Changing a nanobody against a GIY-YIG nuclease family protein

The target was a GIY-YIG nuclease family protein from the Terrabacteria group.

Target sequence: MTEEAYTYIVRCADGSYYTGWSTDPERRLAAHNSGRGAAYTRARRPVRLVYVERLPTRSAAMRREQSIKRLSRRGKQRLIRAARDAQRGDDAKGG

Starting nanobody, numbered sequentially rather than by an antibody scheme: QVQLVESGGGLVQPGRSLRLSCAASGYTDDILLAAWYRQAPGKQRELVASIIPTGSTSYADSVKGRFTISRDNGKNTVYLQMNSLKPEDTAVYYCNVNGNFYWGQGTQVTVSS

Structure prediction before any mutation:
């Protein structure tokens, strides 16, 4: 049985992006905003979730996190926009 | 400030069904991640089900095949359909969306003869 995990991006208060992974991303996101997350996000609270994907294993999520971290700021923005456009195409076309 | 309000819990006999709802009021961003958790007495809160924008879902092994998480398209509402309920499903159920800092009060589900 694989251990499913998530790779995510948050946008920090200063407009920067932070990429992470977690098996429990809701709890991890709450930790970031409570100041019990990473030092980077603690200094740049509040942070907002802007991207999330689920991977079939922790190893896959960690590799995906590393891949996303290597993207430029513009690369991250394109990833975020494409995911948002796919979601909007599915549920909010008429609105 | 986002507020989460869970509802739909109750006392039911084993084998019955309940449908839980989660309203996320005050929320202005897209819901990208939604999840249900439960906490039985003396236990830590555990992740039960999650859903992401692609419609991909994930479930705890103890509820696979019996519980279904869903959400209303473009809405601030998340659901948990719970079928074939068992006494071990007894807990307070909580939702969360996008890692909201504040949890709601939850909704009690009690499965008992």
């Amino acid at each position: 049985m694989t251990e499913e995990a998530y790779t995510y991006i948050v946008r920090c208060a200063d407009g920067s992006y932070y990429t992470g992974w977690s098996t429990d991303p809701e709890r991890r996101l709450a930790a970031h905003n409570s100041g019990r997350g990473a030092a980077y996000t603690r200094a740049r609270r509040p942070v907002r979730l802007v991207y999330v994907e689920r991977l079939p294993t922790r190893s896959a999520a960690m590799r995906r996190e590393q891949s996303i971290k290597r993207l430029s700021r513009r690369g991250k923005q394109r990833l975020i926009r494409a995911a948002r456009d796919a979601q909007r195409g599915d549920d909010a076309k008429g609105g | 400030q986002v507020q989460l309000v869970e509802s739909g819990g109750g006392l039911v006999q084993p084998g019955r069904s309940l449908r839980l709802s989660c309203a996320a009021s005050g929320y202005t961003d897209d819901i990208l991640l939604a999840a249900w958790y439960r906490q039985a007495p003396g236990k830590q809160r555990e992740l039960v089900a999650s859903i992401i924008p692609t419609g991909s879902t994930s479930y705890a092994d103890s509820v696979k095949g019996r519980f279904t998480i869903s959400r209303d398209n473009g809405k601030n509402t998340v659901y948990l359909q719970m079928n074939s309920l068992k006494p071990e499903d007894t807990a307070v159920y909580y939702c969360n969306v996008n890692g909201n800092f504040y949890w709601g009060q939850g909704t009690q589900v009690t499965v008992s003869s």

All structures and outcomes here were computed, by comparing predicted interfaces, and none was measured.

The first design changed the binder's proline 53 to phenylalanine, glycine 99 to threonine and phenylalanine 101 to asparagine. Compared with the starting nanobody, it was predicted to reduce affinity. Pro53, in the CDR2 loop, had rested against target Gln87. In CDR3, Gly99 had made a backbone hydrogen bond to target Glu26, and Phe101 had touched target Ser34. The variant could not be placed reliably, and no single change could be blamed. The start remained the running best.

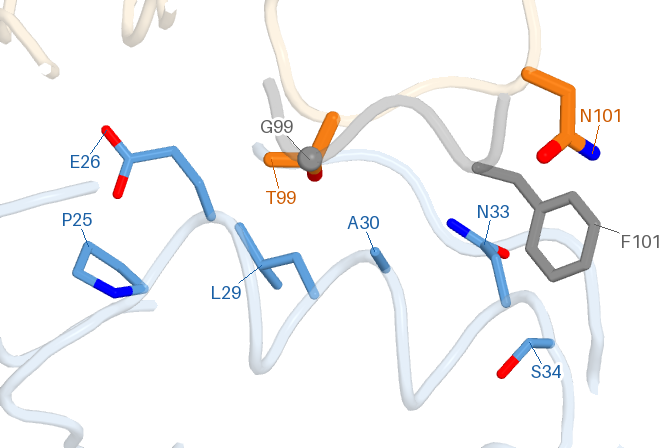
Glycine 99 to threonine and phenylalanine 101 to asparagine near target Glu26 and Ser34, with old side chains gray, new ones orange and target residues blue. Here and below, any dashes link polar atoms that lie close in one sampled model; the text counts only contacts that most of the models share.

The second design changed isoleucine 52 to valine in CDR2 and, versus the running best, was predicted to bind better. Ile52 had packed against target Tyr6, Val52 and Arg54. The shorter valine kept Tyr6 and Arg54, while neighbouring Pro53 took up the contact with target Val52. Binder Ser56 gained a backbone hydrogen bond to target Arg54, and binder Asn73 a hydrogen bond to target Asp91. Removing a little bulk may have let the loop settle more comfortably. Valine was carried forward.

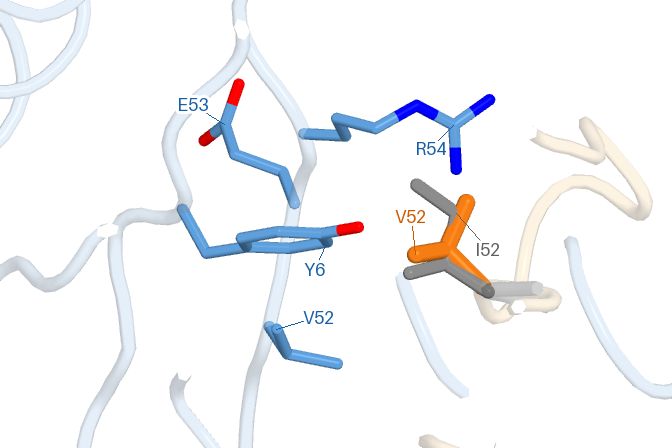
Isoleucine 52 to valine beside target Tyr6, Val52 and Arg54.

Once asparagine 98 was changed to aspartate and phenylalanine 101 to asparagine in the third design, the modelled interaction was undermined. Asp98 kept the old backbone hydrogen bond to target Glu26 and the packing against target Leu49. Position 101 moved from target Ser34 to Asn33, and binder Ser56 lost its backbone bond to target Arg54. A negative charge near Glu26 may have been costly, as may the loss of the aromatic ring. The pair was set aside.

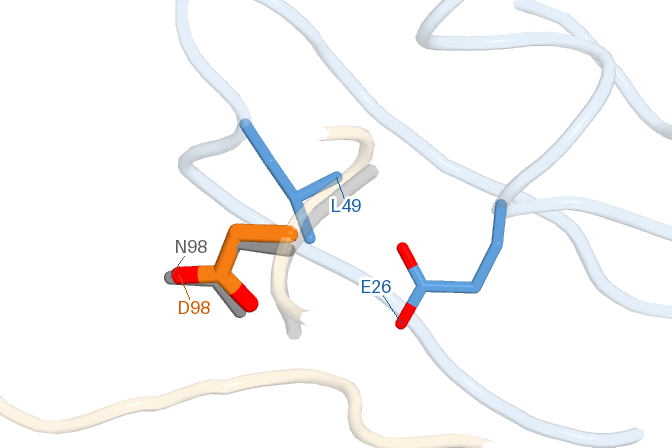
Asparagine 98 to aspartate beside target Glu26 and Leu49.

The fourth design combined threonine 28 to glycine and aspartate 29 to proline, both in CDR1, with asparagine 98 to aspartate. Versus the running best, it was predicted to be the weaker binder. Position 28 had no steady contact in either form, but position 29 traded a salt bridge with target Arg48 for a glancing touch on Arg88. The binder shifted, and Asp98 bonded backbone to backbone with target Leu49. Framework Tyr37 switched its hydrogen bond from target Asp24 to Glu26, and binder Ser50 lost its bond to target Tyr6. The new contacts apparently did not repay the losses.

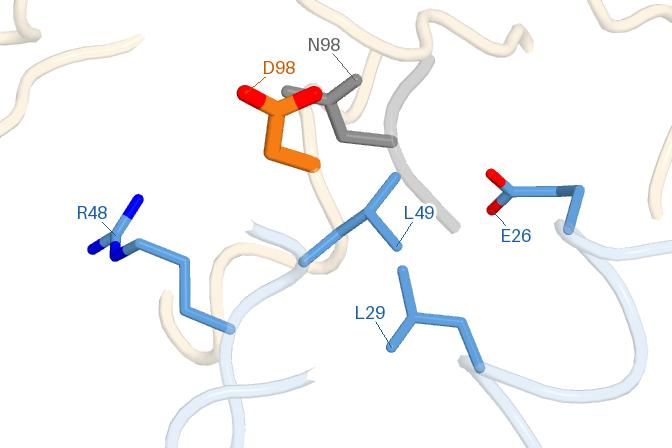
Asparagine 98 to aspartate among target Glu26, Arg48 and Leu49.

In the fifth design, asparagine 98 to lysine was predicted to reduce affinity greatly compared with the running best. Asn98 had fitted against target Glu26 and Leu49, whereas the lysine variant had no dependable binding position. A positive charge might seem a natural partner for Glu26, but the long side chain probably did not suit the space.

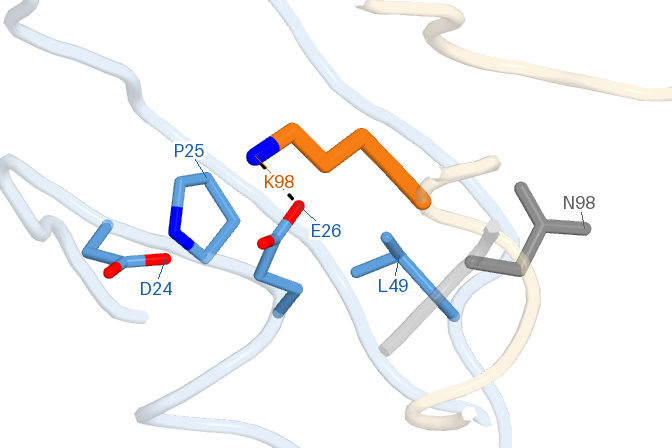
Asparagine 98 to lysine near target Asp24, Glu26 and Leu49.

The sixth design changed proline 53 to threonine, asparagine 98 to aspartate and phenylalanine 101 to asparagine. Versus the running best, it was computed to bind better, and all three changes were carried forward. Pro53 had leaned on target Val52 and Gln87, while Thr53 only grazed Gln87. The binder shifted, Asp98 exchanged the bond to target Glu26 for a backbone pairing with Leu49, and position 101 moved from target Ser34 to Pro46. Binder Asp29 gained a salt bridge with target Arg84, while Asp30 met target Gln87 but came near the like charge of target Asp91.

Only Thr53 separated this design from the third, so it made the difference in this combination despite making little contact itself. Replacing the rigid proline may have allowed the new seating.

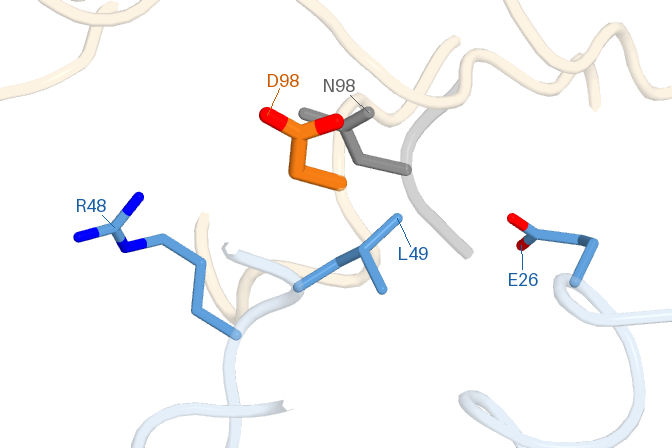
Asparagine 98 to aspartate with target Glu26, Arg48 and Leu49.

Once asparagine 100 was changed to serine in the seventh design, the predicted interaction was severely undermined. Asn100, in CDR3, had lain against target Arg48. With serine, no trustworthy complex emerged, and the old contact alone did not explain so large a drop.

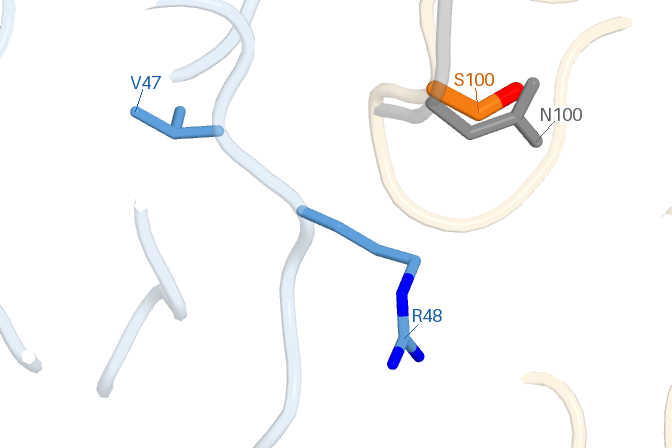
Asparagine 100 to serine, laid onto the earlier design's pose, near target Val47 and Arg48.

The eighth design changed aspartate 30 to glutamate, serine 58 to asparagine and aspartate 98 to isoleucine. Versus the running best, it was expected to be much the weaker binder. Asp30 had formed a salt bridge with target Arg88, Ser58 in CDR2 had brushed target Asp24, and Asp98 had paired with the backbone of target Leu49. The variant's placement was uncertain. Glutamate retained a charge that could repel target Asp91, and branched isoleucine may have hindered the backbone pairing, but neither was tested alone.

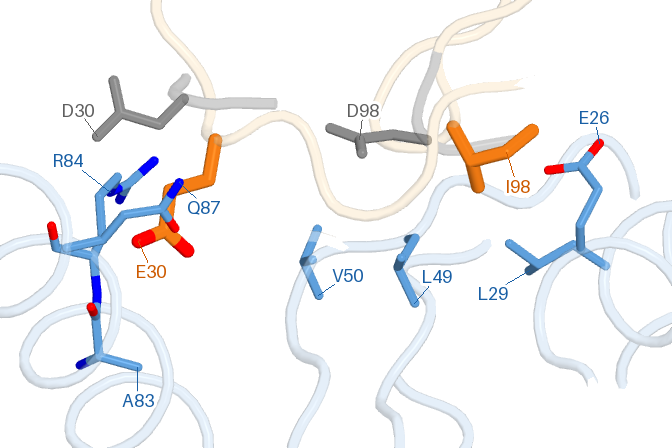
Aspartate 98 to isoleucine and aspartate 30 to glutamate, laid onto the earlier design's pose, near target Glu26, Leu49, Arg84 and Gln87.

In the ninth design, threonine 28 to glycine was predicted to reduce affinity sharply compared with the running best. Thr28 had only skimmed target Arg88, and glycine made no lasting contact, yet the whole binder moved. Binder Tyr37 returned its hydrogen bond from target Glu26 to Asp24, Leu32 lost target Tyr51, and Asp30 lost target Gln87. Glycine may have loosened CDR1, suggesting that a residue can matter through loop shape while hardly touching the target.

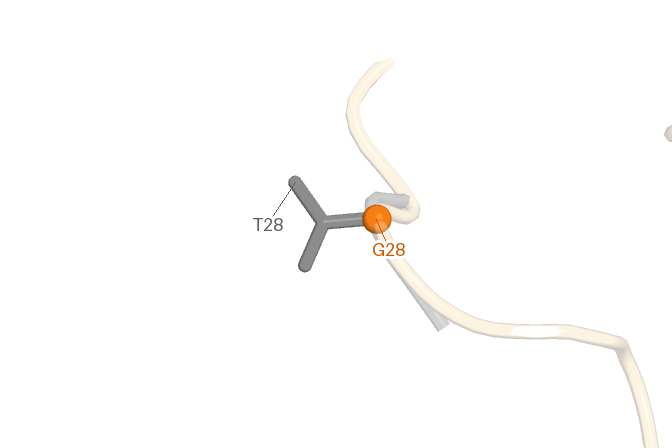
Threonine 28 to glycine, with the old binder laid onto the new pose and no target residue close enough to draw.

The tenth design changed aspartate 30 to proline and asparagine 100 to serine. Versus the running best, it was predicted to bind better, and both changes were kept. Pro30 gave up the salt bridge with target Arg88 but nestled against Arg84, Gln87 and Arg88, with no charge to repel target Asp91. Binder Asp29 took over the bridge to Arg88, and Ser100 lay against target Arg48 as asparagine had. Since serine alone had fared badly in the seventh design, proline accounted for the reversal, perhaps by relieving repulsion and stiffening CDR1. Whether serine added anything remained unknown.

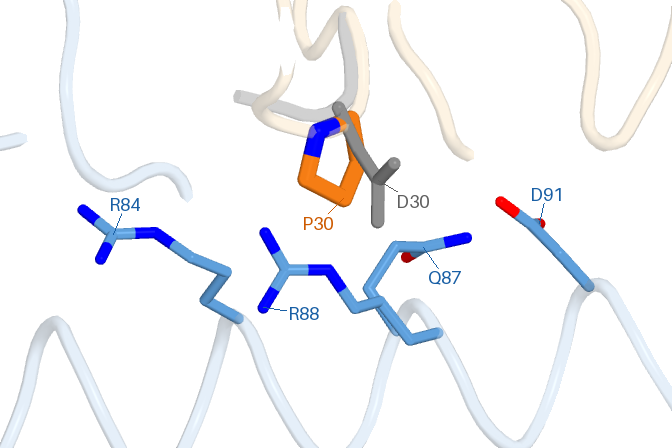
Aspartate 30 to proline beside target Arg84, Gln87, Arg88 and Asp91.

Once threonine 28 was changed to arginine and serine 56 to glycine in the eleventh design, the modelled interaction was preserved about as in the running best. Position 28 went from a light touch on target Arg88 to a backbone hydrogen bond with it. Position 56 lost its hydrogen bonds to target Glu4 and Tyr6 and scarcely reached them. A gain and a loss may have cancelled, and neither change was adopted.

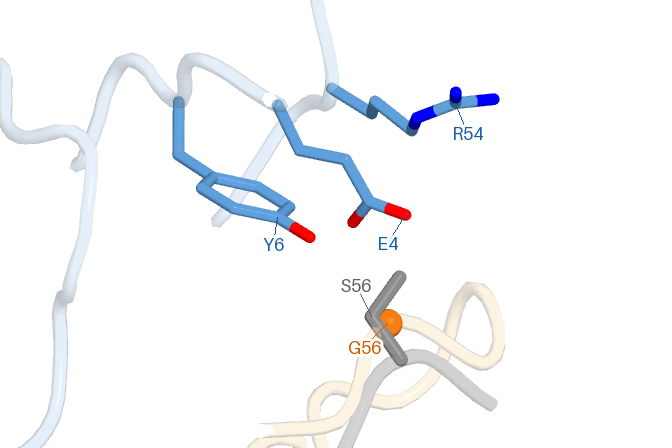
Serine 56 to glycine near target Glu4, Tyr6 and Arg54.

The twelfth design changed proline 30 to glycine, asparagine 96 to aspartate and aspartate 98 to methionine. Versus the running best, it was predicted to be by far the weaker binder, and its contacts could not be read reliably. Glycine removed the ring that had fitted against target Arg84, Gln87 and Arg88. Asp96 put a negative charge where CDR3 had grazed target Glu26, and methionine lengthened the residue paired with target Leu49. Any of these could have contributed.

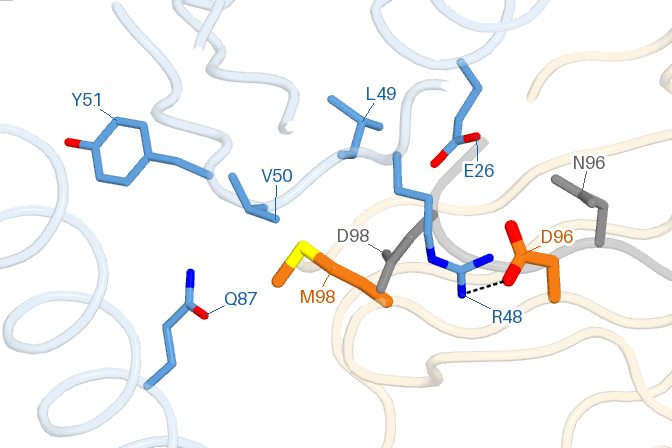
Aspartate 98 to methionine and asparagine 96 to aspartate near target Glu26, Arg48 and Leu49.

In the thirteenth design, serine 50 to lysine with glycine 99 to isoleucine was predicted to reduce affinity greatly compared with the running best. Ser50, in CDR2, had sat against target Glu26, and Gly99 had made a backbone hydrogen bond to target Asn33. No convincing arrangement was found for the variant. Both changes put large side chains where small residues had approached the target, so crowding was a plausible cause.

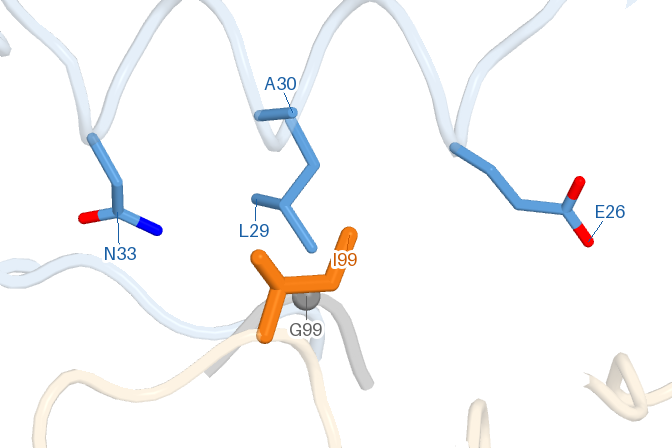
Glycine 99 to isoleucine near target Glu26, Leu29, Ala30 and Asn33.

The fourteenth design changed alanine 35 to valine, serine 56 to threonine and asparagine 96 to aspartate. Versus the running best, it was computed to bind far worse, with no settled position on the target. Ala35 and Asn96 had both bordered target Glu26, where added bulk or negative charge may have been unwelcome. Threonine kept the hydroxyl group suited to bonding with target Glu4 and Tyr6 but added a branch. The effects could not be separated.

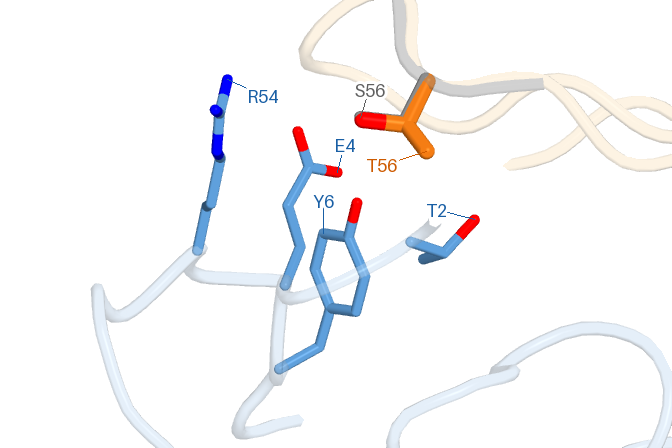
Serine 56 to threonine, laid onto the earlier design's pose, near target Glu4, Tyr6 and Arg54.

Once asparagine 96 was changed to glycine, aspartate 98 to arginine and glycine 99 to aspartate in the fifteenth design, the predicted interaction was badly undermined. These CDR3 residues had met target Glu26, Leu49 and Asn33, respectively, and their replacements could not be located with confidence. The result echoed the other large side chains at position 98, although either accompanying change could also have distorted the loop.

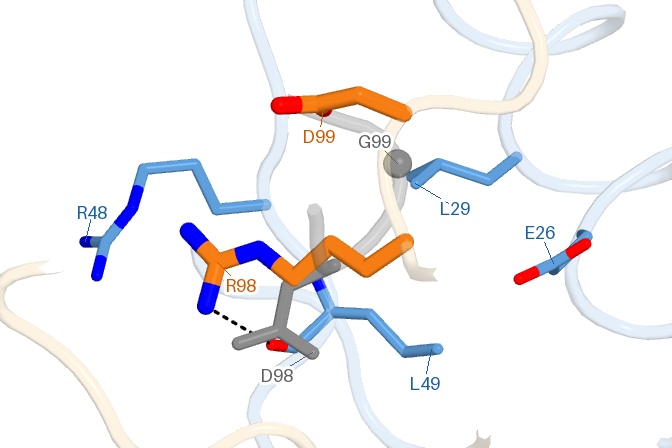
Aspartate 98 to arginine and glycine 99 to aspartate near target Glu26, Leu29, Arg48 and Leu49.

The sixteenth design changed leucine 33 to isoleucine and serine 56 to alanine. Versus the running best, it was expected to be the weaker binder. In CDR1, Ile33 touched target Pro25, Glu26 and Leu49, just as leucine had. Ala56 still touched target Glu4 but lost the hydrogen bonds to Glu4 and Tyr6. That loss was the visible difference, but the eleventh design had tolerated it alongside Arg28, so a poorer fit of isoleucine could not be excluded.

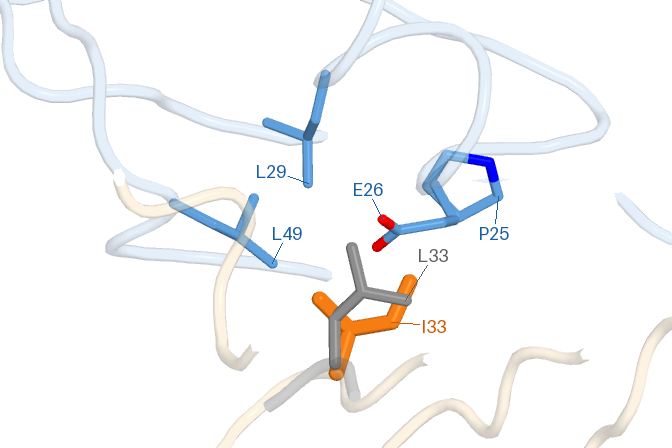
Leucine 33 to isoleucine beside target Pro25, Glu26 and Leu49.

The tenth design was the best overall and was predicted to bind far better than the start. It carried aspartate 30 to proline, isoleucine 52 to valine, proline 53 to threonine, asparagine 98 to aspartate, asparagine 100 to serine and phenylalanine 101 to asparagine.

Final sequence: QVQLVESGGGLVQPGRSLRLSCAASGYTDPILLAAWYRQAPGKQRELVASIVTTGSTSYADSVKGRFTISRDNGKNTVYLQMNSLKPEDTAVYYCNVDGSNYWGQGTQVTVSS

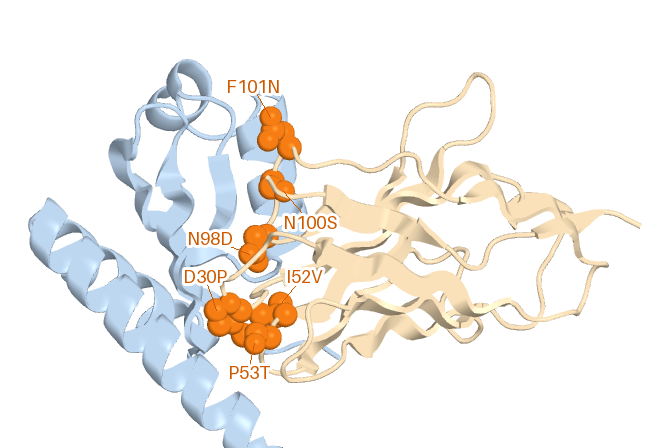
The whole final complex, with the target pale blue, the binder pale orange and side chains that differ from the start as orange spheres.

Against this target, the predictions favored a CDR1 with acidic Asp29 and rigid, uncharged Pro30 facing the target helix bearing Arg84, Gln87 and Arg88. In the best model, the binder's hydrophobic Leu32 and Leu33 covered the target strand from Leu49 to Val52 and nearby Pro25, while its small Ala35 and Ser50 and hydrogen-bonding Tyr37 surrounded target Glu26. In CDR2, the predictions preferred valine to isoleucine at position 52, against target Tyr6, and Ser56 supplied polar contacts with target Glu4 and Tyr6. In CDR3, they favored a short polar residue at position 98 pairing its backbone with target Leu49, although aspartate paid off only in the company of Thr53 and Asn101.

The predictions argued most directly against lysine at binder position 98, glycine at 28, and serine at 100 without Pro30. Less certainly, because the changes came in groups, they disfavored other large residues at 98, any replacement of Gly99, and added bulk or negative charge around target Glu26.